# Tuning a minibinder against a Streptomyces DUF3558 protein

The target is a DUF3558 domain-containing protein from Streptomyces.

Target sequence: MGSATRTWSVRCAAAAAAALLVGCGSSGGGGGSGSDGEATALDKAQVAALLPDKAAMPGWKRRENASTSPMNALAKRTLCPVKGNAGCENSSYMGSVSFEREDRDAAVRFWLVAYKDEKAADAAYEVLWKHTARTNGREKADLGTLGDERDARSGPEGYGGAHSLTGQLRVGTTVLWAATDAPSEDTFDKDLAKDLAALFAERSQQAQNGEKPSAKLGS

Starting minibinder: SFEELVKALAKLLGIDEKKLKKAAKKAAKAVEKYLKEKGIKNNKDLEKAFKKEFFKHLPDLSKEEKYHLGIFFRINGISKEIYEYLKSQ

This is the structural model for those sequences.
């Protein structure tokens, strides 16, 4: 039984409701927009800022330090290891960070690619998902309505019956990944994994809106 | 698979596949000993141990190459591939 804070998401329904209101034209422009800002290309500092930091991850320890780099040839081979580095066209920066919960009962890896525009990120998404989804024995998992695009797989992973959920999301000009794992299926918390993906998505949305990312786990 | 992962690593680093495969197998075998001693509690410990042993066999890697190799390992679940490889022997 997990903690009570992991069982729900207050923010997941908005996108679906907006789709139902397509024909309404009701009280003006409120219904169709989750944000007034356009998706914007993020610079290196904004990519660094959207990576979850220690303040965003109360009760977790940094496993690997946050880092960002330009999408040079080596980075493209790393993140887009398919023919012609498909999925890395018009990419600008990459970023990564990872954390482990204090009792070592959960760990998360965050990484992202920032693109020059939303069209580039959108075009890359399916290509990147094909690579991400290629894991044996994993089941499709549900991320609700997070991000502009979303996909996940969960299931057994490696040593000792470890269990994981890897989510891929697009938020504006970014493609994001959150991969959460635990030592066993019994310790794996699917709701926590969804909250971590939601955290990353929310921080990217804040950056897309021109805000300093401030979302944190459990807030 | 482990073999597919090693092939992808060779392409990533621009290193001869045969040389890299030898280094990777030596590192996996070293990690097998650590697994038998039950010093590994999760996949991240397994990844860390493999990376440590792997770098011993490839000392010429640049700082940038080591950084990207670390990301590659993280993204592609090296611990799962190593564990499955070792179990298949």
């Amino acid at each position: 039984m997990g903690s009570a804070t992991r069982t729900w998401s207050v923010r997941c329904a908005a996108a679906a409701a907006a789709a139902l209101l397509v024909g309404c034209g009701s009280s003006g422009g409120g219904g169709g927009s989750g944000s007034d800002g356009e998706a914007t290309a993020l610079d290196k500092a904004q990519v660094a800022a959207l990576l979850p930091d220690k303040a965003a991850m109360p009760g977790w320890k940094r496993r690997e330090n946050a880092s960002t780099s330009p999408m040079n040839a080596l980075a493209k081979r790393t993140l887009c290891p398919v023919k012609g580095n498909a999925g890395c066209e018009n990419s600008s920066y990459m970023g990564s960070v990872s954390f482990e919960r204090e009792d070592r009962d959960a760990a998360v890896r965050f990484w992202l690619v920032a693109y020059k525009d939303e069209k580039a990120a959108d075009a890359a998404y399916e290509v990147l998902w094909k690579h991400t989804a290629r894991t044996n024995g994993r089941e499709k998992a549900d991320l609700g309505t997070l991000g502009d695009e979303r996909d996940a797989r969960s299931g057994p992973e490696g040593y000792g019956g470890a269990h994981s959920l890897t989510g891929q999301l697009r938020v504006g000009t970014t493609v994001l990944w959150a991969a959460t794992d635990a030592p066993s299926e019994d310790t794996f918390d699917k709701d926590l994994a969804k909250d971590l993906a939601a955290l990353f998505a929310e921080r990217s949305q804040q950056a897309q809106n021109g805000e300093k990312p401030s979302a944190k786990l459990g807030s | 698979s482990f073999e597919e992962l090693v092939k992808a690593l060779a392409k990533l680093l621009g290193i001869d596949e045969k040389k890299l495969k030898k280094a990777a197998k030596k590192a996996a075998k070293a990690v097998e000993k650590y697994l038998k001693e039950k010093g590994i509690k999760n996949n991240k410990d397994l990844e860390k141990a493999f990376k440590k042993e792997f770098f011993k066999h490839l000392p010429d890697l640049s700082k940038e190459e080591k950084y990207h190799l670390g990301i590659f390992f993280r993204i592609n679940g090296i611990s799962k591939e190593i564990y499955e490889y070792l179990k298949s022997q």

Every structure and binding outcome here comes from computational prediction, not from measurement.

## 1. H68->D

The first mutant puts aspartate in place of H68, which sits in binder helix 4 and rests against the target's L74 and A75. Bearing H68->D, the binder is predicted to bind much less strongly, so the starting design remains the running best.

No reliable pose emerges for this mutant. A likely reason is that aspartate is short and charged, and would have to shed water beside nonpolar side chains that offer little in return.

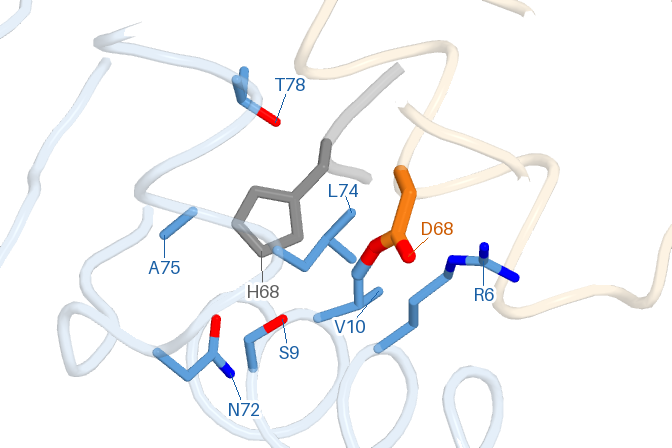
H68->D, with the old side chain in gray, the new one in orange, and target residues including N72, L74, A75 and T78 in blue. Dashes in these pictures mark polar contacts in a single prediction; the text goes by what most predictions agree on, which may be fewer bonds.

## 2. H68->R

The same histidine, beside target L74 and A75, now becomes arginine. Predicted affinity for the H68->R variant goes down sharply, and the change is dropped.

Again the binder cannot be placed with confidence. Since both charges fare badly, this patch probably prefers an uncharged side chain, perhaps a ring.

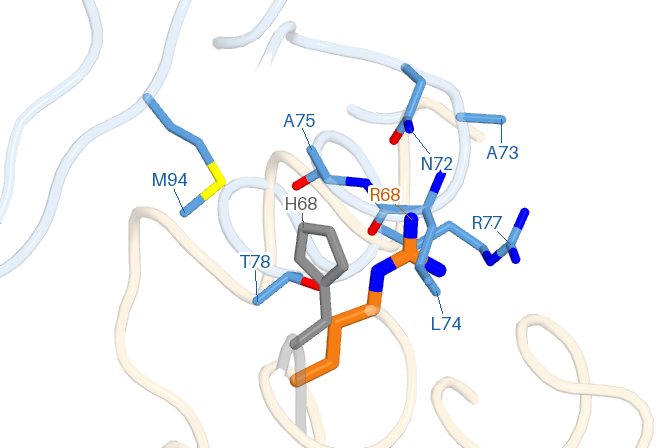
H68->R laid onto the earlier design's pose, near target L74, A75, T78 and M94.

## 3. N42->H/F72->S/I75->V

The binder's loop residue N42 only grazes target E100 and R104. In binder helix 4, F72 brushes target T78, while I75 sits against target L79 and W111. The predicted binding verdict on N42->H/F72->S/I75->V: worsened. None of the changes is kept.

There is no trustworthy pose to inspect. Shrinking two hydrophobic side chains in helix 4 may weaken the interface or the binder's own fold, but no single change can be blamed.

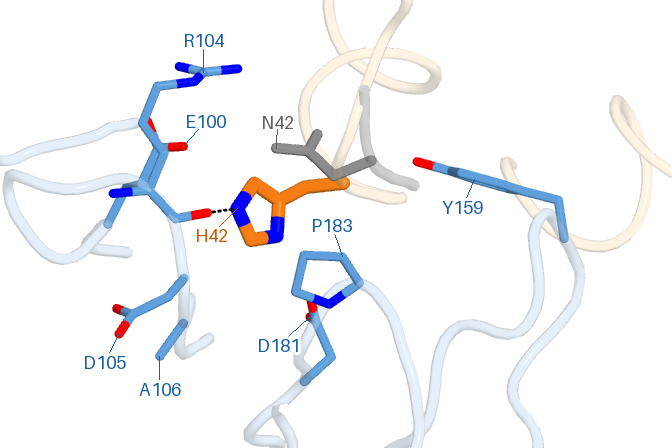
N42->H, with target residues including E100, R104 and Y159.

## 4. L12->D/F72->L

L12, in binder helix 1, lies against target L74, R77 and T78, and its backbone hydrogen-bonds to R77. Binder F72 has just its glancing contact with target T78. If I had to sum up the prediction for L12->D/F72->L in a word, it'd be "worse". The starting design stays.

The modelled complex is too uncertain to read. I suspect the charge replacing a packed leucine, though F72->L could contribute.

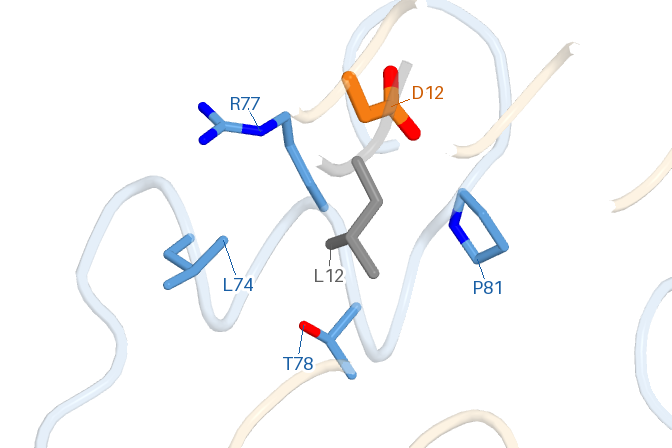
L12->D laid onto the earlier design's pose, beside target L74, R77, T78 and P81.

## 5. I40->Y/Y67->N

I40, in a binder loop, scarcely reaches target Y159, whereas Y67 in helix 4 both touches and hydrogen-bonds to target S67. The binder bearing I40->Y/Y67->N is predicted to engage the target about as tightly as the running best does, and is not adopted.

The new Y40 lies against target Y159 and G160, but N67 finds no stable partner. Elsewhere, binder H68 and I71 gain packing while N43 and R74 lose polar contacts. The gains and losses may simply cancel.

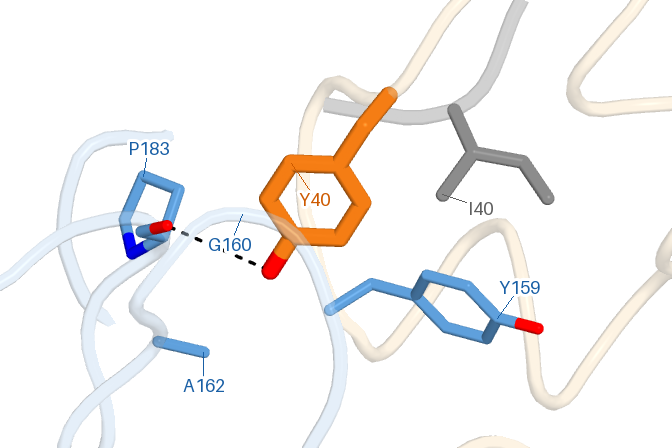
I40->Y near target Y159, G160, A162 and P183, with the old binder laid onto the new pose.

## 6. L35->V/F72->L/R74->K

Binder L35, in helix 2, leans on target Y159, and F72 skims target T78. R74, in helix 4, is busier: it packs against target E64 and R109, forms a salt bridge with E64, and hydrogen-bonds to S96 and, through its backbone, to R109. In terms of predicted binding, L35->V/F72->L/R74->K is a long step backward from the running best, and is discarded.

No convincing pose results. Lysine keeps the charge but lacks arginine's flat, branched head, which can serve several partners at once. That is a plausible cause, although the other changes cloud the picture.

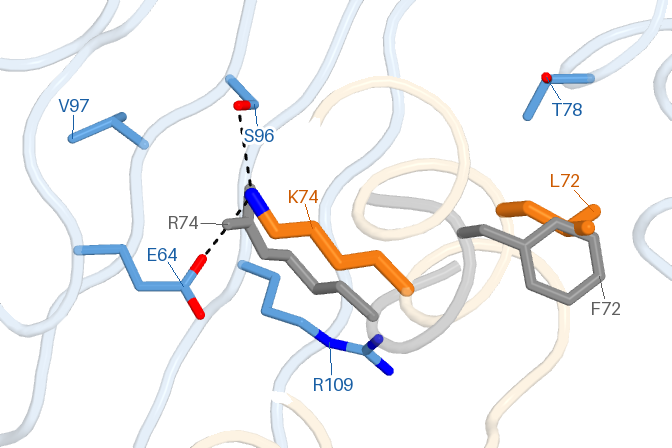
R74->K and F72->L, with target E64, T78, S96 and R109.

## 7. Y83->Q

Y83, in binder helix 5, covers G158 and Y159 in a target loop. With Y83->Q, the binder is expected to bind less strongly, so tyrosine stays.

The new contacts cannot be read reliably. Glycine leaves the target backbone exposed, and a flat ring probably covers that surface and the neighboring tyrosine better than a flexible, polar glutamine can.

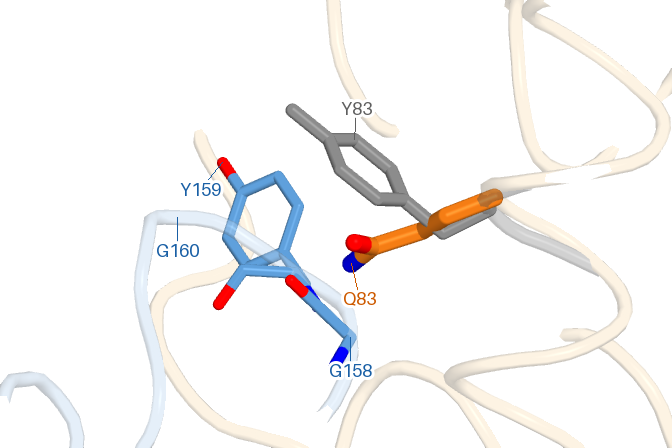
Y83->Q laid onto the earlier design's pose, beside target G158, Y159 and G160.

## 8. K11->Y

K11, in binder helix 1, makes only faint contact with target R77. Predicted affinity for the K11->Y variant goes up greatly, and it becomes the running best.

Y11 settles against target R77, P81 and V82, hydrogen-bonding to N85 and the backbone of V82. Binder A8 also meets target P81, and binder K80 meets target R138. Tyrosine likely suits this spot because it offers both a packing surface and a hydroxyl, while removing a positive charge near an arginine.

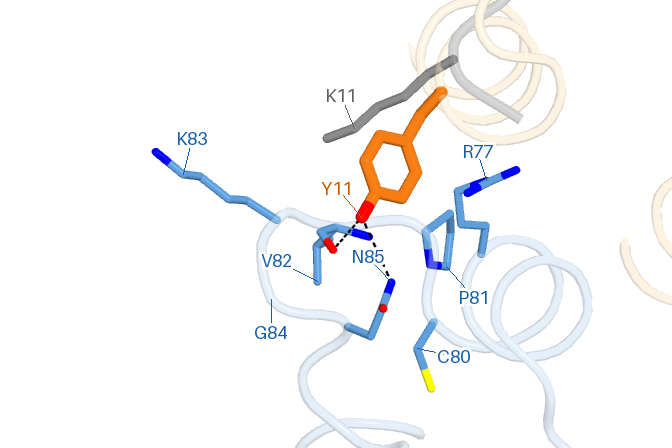
K11->Y among target residues including R77, P81, V82 and N85.

## 9. E65->R/E81->A/Y83->V

E65, in binder helix 4, rests on target L74. In helix 5, E81 just reaches target R134, and Y83 lies over target G158 and Y159. The computed verdict on E65->R/E81->A/Y83->V: binding is much worsened. The running best is unchanged.

Without a dependable pose, the cause is open. Losing the ring at 83 fits the glutamine result, but the mutant also gives up two acids, one of them near a target arginine.

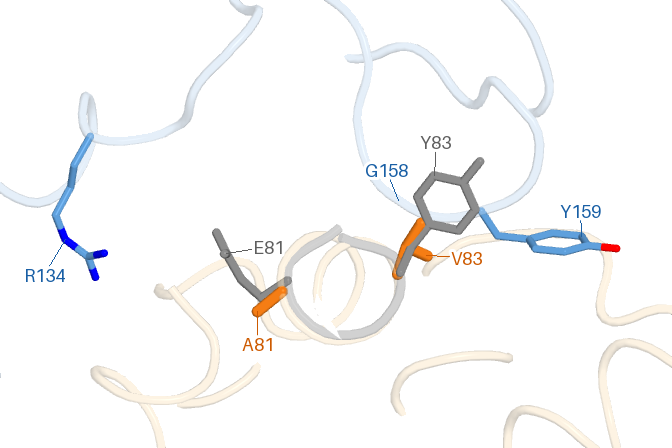
Y83->V and E81->A, with target R134, G158 and Y159.

## 10. L46->F/H68->W

L46, in binder helix 3, is at the edge of contact with target Y159, and binder H68 still sits against target L74 and A75. Summed up briefly, the prediction for L46->F/H68->W is "far better". Both changes join Y11 in the running best.

F46 now packs against target Y159, as does binder I40. W68 keeps the histidine's partners and extends to target S69, T78 and M94. A broad, neutral ring plausibly suits a patch where both charges did poorly, though the credit cannot be divided between the two changes.

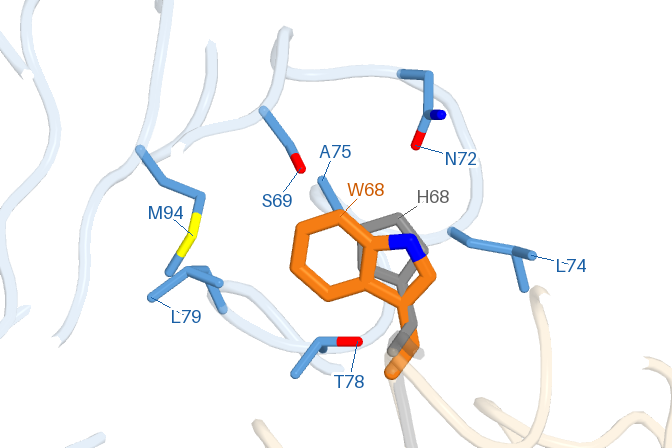
H68->W, with target residues including S69, L74, A75, T78 and M94.

## 11. E81->V/Y83->A

Binder E81 now has no lasting contact with the target, while Y83 still covers target G158 and Y159. The binder bearing E81->V/Y83->A is modelled as engaging the target less tightly than the running best does, and is set aside.

V81 likewise finds no steady partner. A83 touches target Y159 but misses G158, and binder S79 and K80 lose their hydrogen bonds to the backbone of target E157. The ring at 83 may help seat helix 5 along this whole loop.

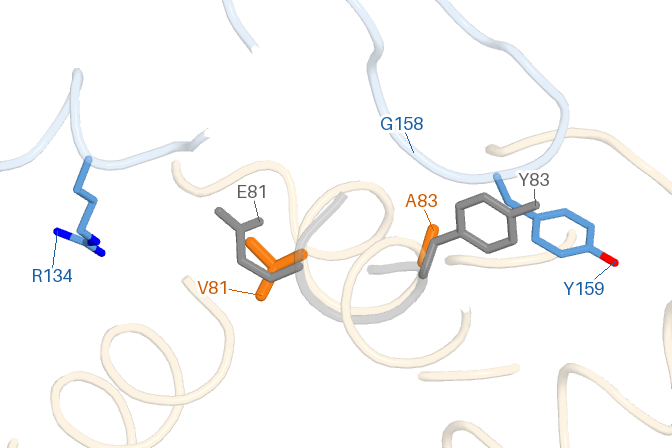
Y83->A and E81->V, with target R134, G158 and Y159.

## 12. A8->E/L12->I/I75->V

In binder helix 1, A8 touches target P81, and L12 touches target R77 and T78. Binder I75 nestles among target T78, L79 and W111. For predicted binding, A8->E/L12->I/I75->V is neither a gain nor a loss, so the running best holds.

E8 keeps target P81 and adds a hydrogen bond to H131 and a salt bridge with R134. I12 still engages target R77 and T78, but V75 loses T78, and binder Y11 lets go of target V82. The new polar contacts may be offset by these losses.

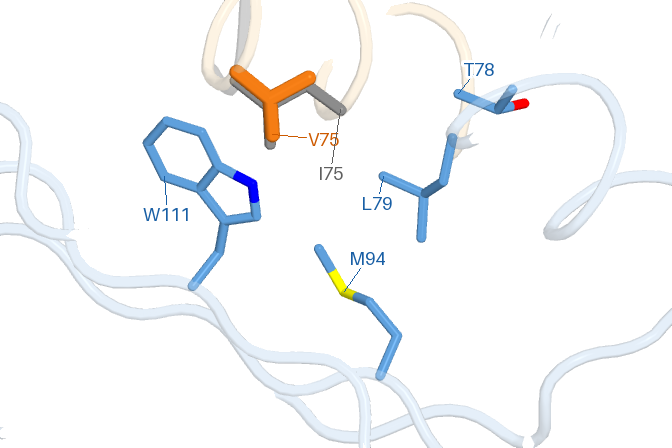
I75->V beside target T78, L79, M94 and W111.

## 13. A8->E/I75->V

This mutant leaves binder L12 alone, changing only A8, next to target P81, and I75, next to target T78, L79 and W111. Bearing A8->E/I75->V, the binder is predicted to bind with essentially unchanged strength, and neither change is carried forward.

E8 again reaches target H131 and R134, and V75 again falls short of target T78. The similar result with and without L12->I suggests that isoleucine is tolerated at 12.

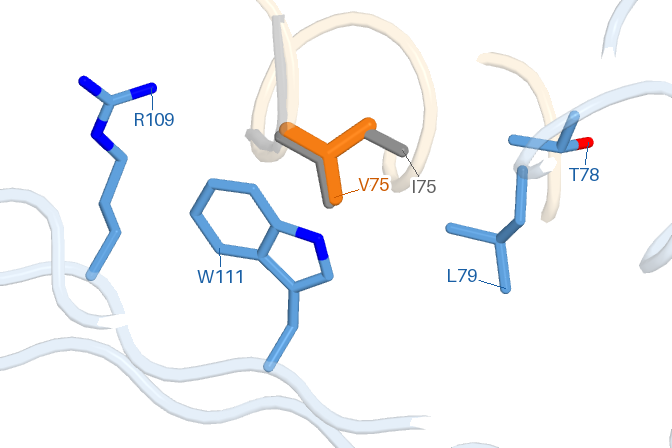
I75->V beside target T78, L79, R109 and W111.

## 14. W68->F/I71->F/G77->N

In binder helix 4, W68 spans target S69, L74, A75, T78 and M94, and I71 touches T78. The binder's loop residue G77 lightly brushes target R109 and E157. Predicted affinity for W68->F/I71->F/G77->N goes down, so the running best stands.

F68 loses target S69, F71 trades target T78 for L79, M94, S96 and W111, and N77 hydrogen-bonds to target E157. With so much gained, the contacts do not clearly explain the drop. Possible costs are lost packing by binder N43 and repulsion between binder R74 and target R109.

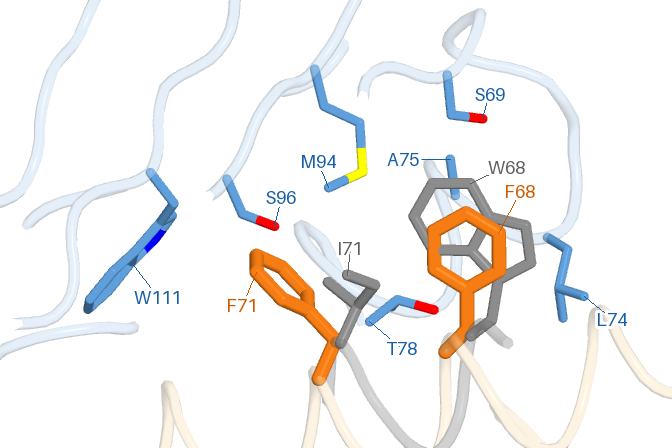
W68->F and I71->F, with target residues including S69, T78, M94, S96 and W111.

## 15. A8->E/L35->I/Y83->W

Binder A8 contacts target P81, L35 rests on target Y159, and Y83 lies across target G158 and Y159. The predicted binding verdict on A8->E/L35->I/Y83->W: improved. All three changes enter the running best.

E8 packs against target P81 and H131, hydrogen-bonds to H131 and pairs with R134. I35 and W83 keep their predecessors' partners, while binder Y11 loses target V82 and L12 loses target R77. The salt bridge and the larger ring are both plausible contributors, but neither is tested alone, and earlier mutants carrying A8->E only broke even.

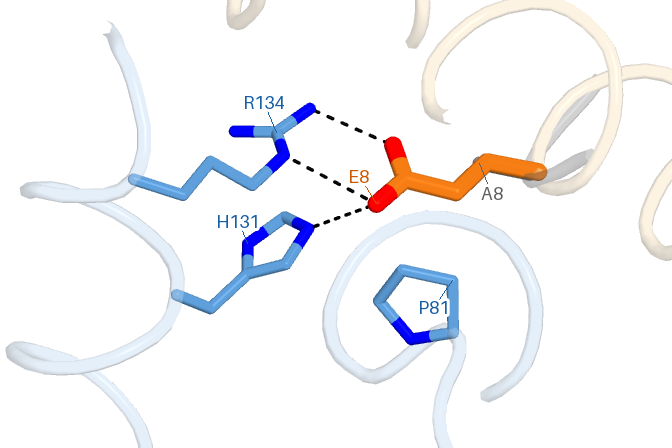
A8->E with target P81, H131 and R134.

## 16. L12->R

Binder L12, which now rests against target T78, becomes arginine. If I had to sum up the prediction for L12->R, it'd be "far worse". Leucine stays.

R12 still touches target T78 and hydrogen-bonds to the target backbone at R77, T78 and C80. However, binder E8 loses its hold on target P81 and H131. The long, charged side chain may disturb the seating of helix 1, and its hydrogen bonds may not repay the cost of leaving water.

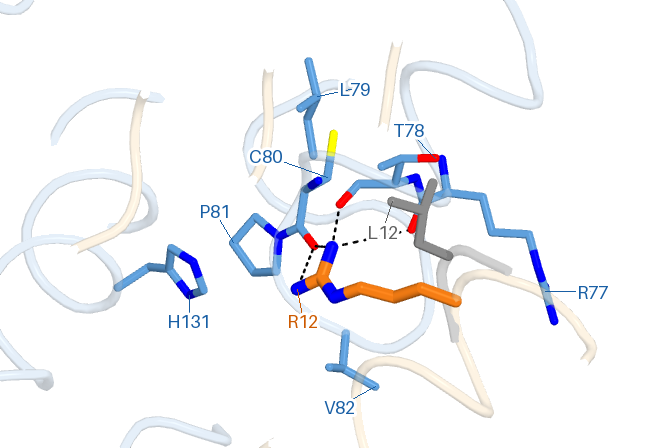
L12->R among target residues including R77, T78, C80, P81 and H131.

## What this target wants from a binder

The overall best is mutant 15, which carries A8->E/K11->Y/L35->I/L46->F/H68->W/Y83->W relative to the start. It is predicted to bind far better than the starting design, with a confidently modelled interface.

Final sequence: SFEELVKELAYLLGIDEKKLKKAAKKAAKAVEKYIKEKGIKNNKDFEKAFKKEFFKHLPDLSKEEKYWLGIFFRINGISKEIWEYLKSQ

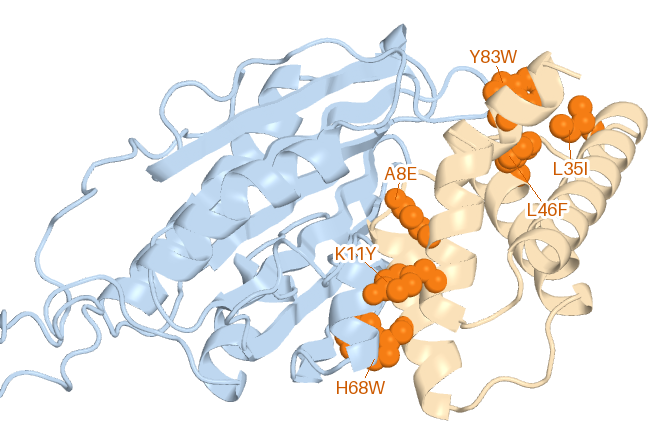
The whole final complex, with the target in pale blue, the binder in pale orange, and side chains that differ from the start as orange spheres.

The predictions favor aromatic and hydrophobic side chains along the target's stretch from L74 to P81. Tyrosine at binder position 11 is the clearest case, since it gives a large gain on its own. The best design also has tryptophan at 68, leucine at 12, and isoleucines at 71 and 75.

The target loop around G158 and Y159 is a second anchor. Here the predictions favor tyrosine or tryptophan at binder position 83, with binder I35, I40 and F46 also gathered around target Y159.

Polar contacts complete the modelled interface. Binder R74 pairs with target E64 and S96, and binder E8 with target H131 and R134, although the value of each is inferred only from combined changes.

The predictions argue against a charge of either sign at binder position 68, and against arginine, and probably aspartate, at 12. Every mutant that gives up the ring at 83 also loses predicted affinity. Finally, new hydrogen bonds are not enough to recommend a change: R12 makes them, yet its neighbor E8 loses contacts and predicted binding falls sharply.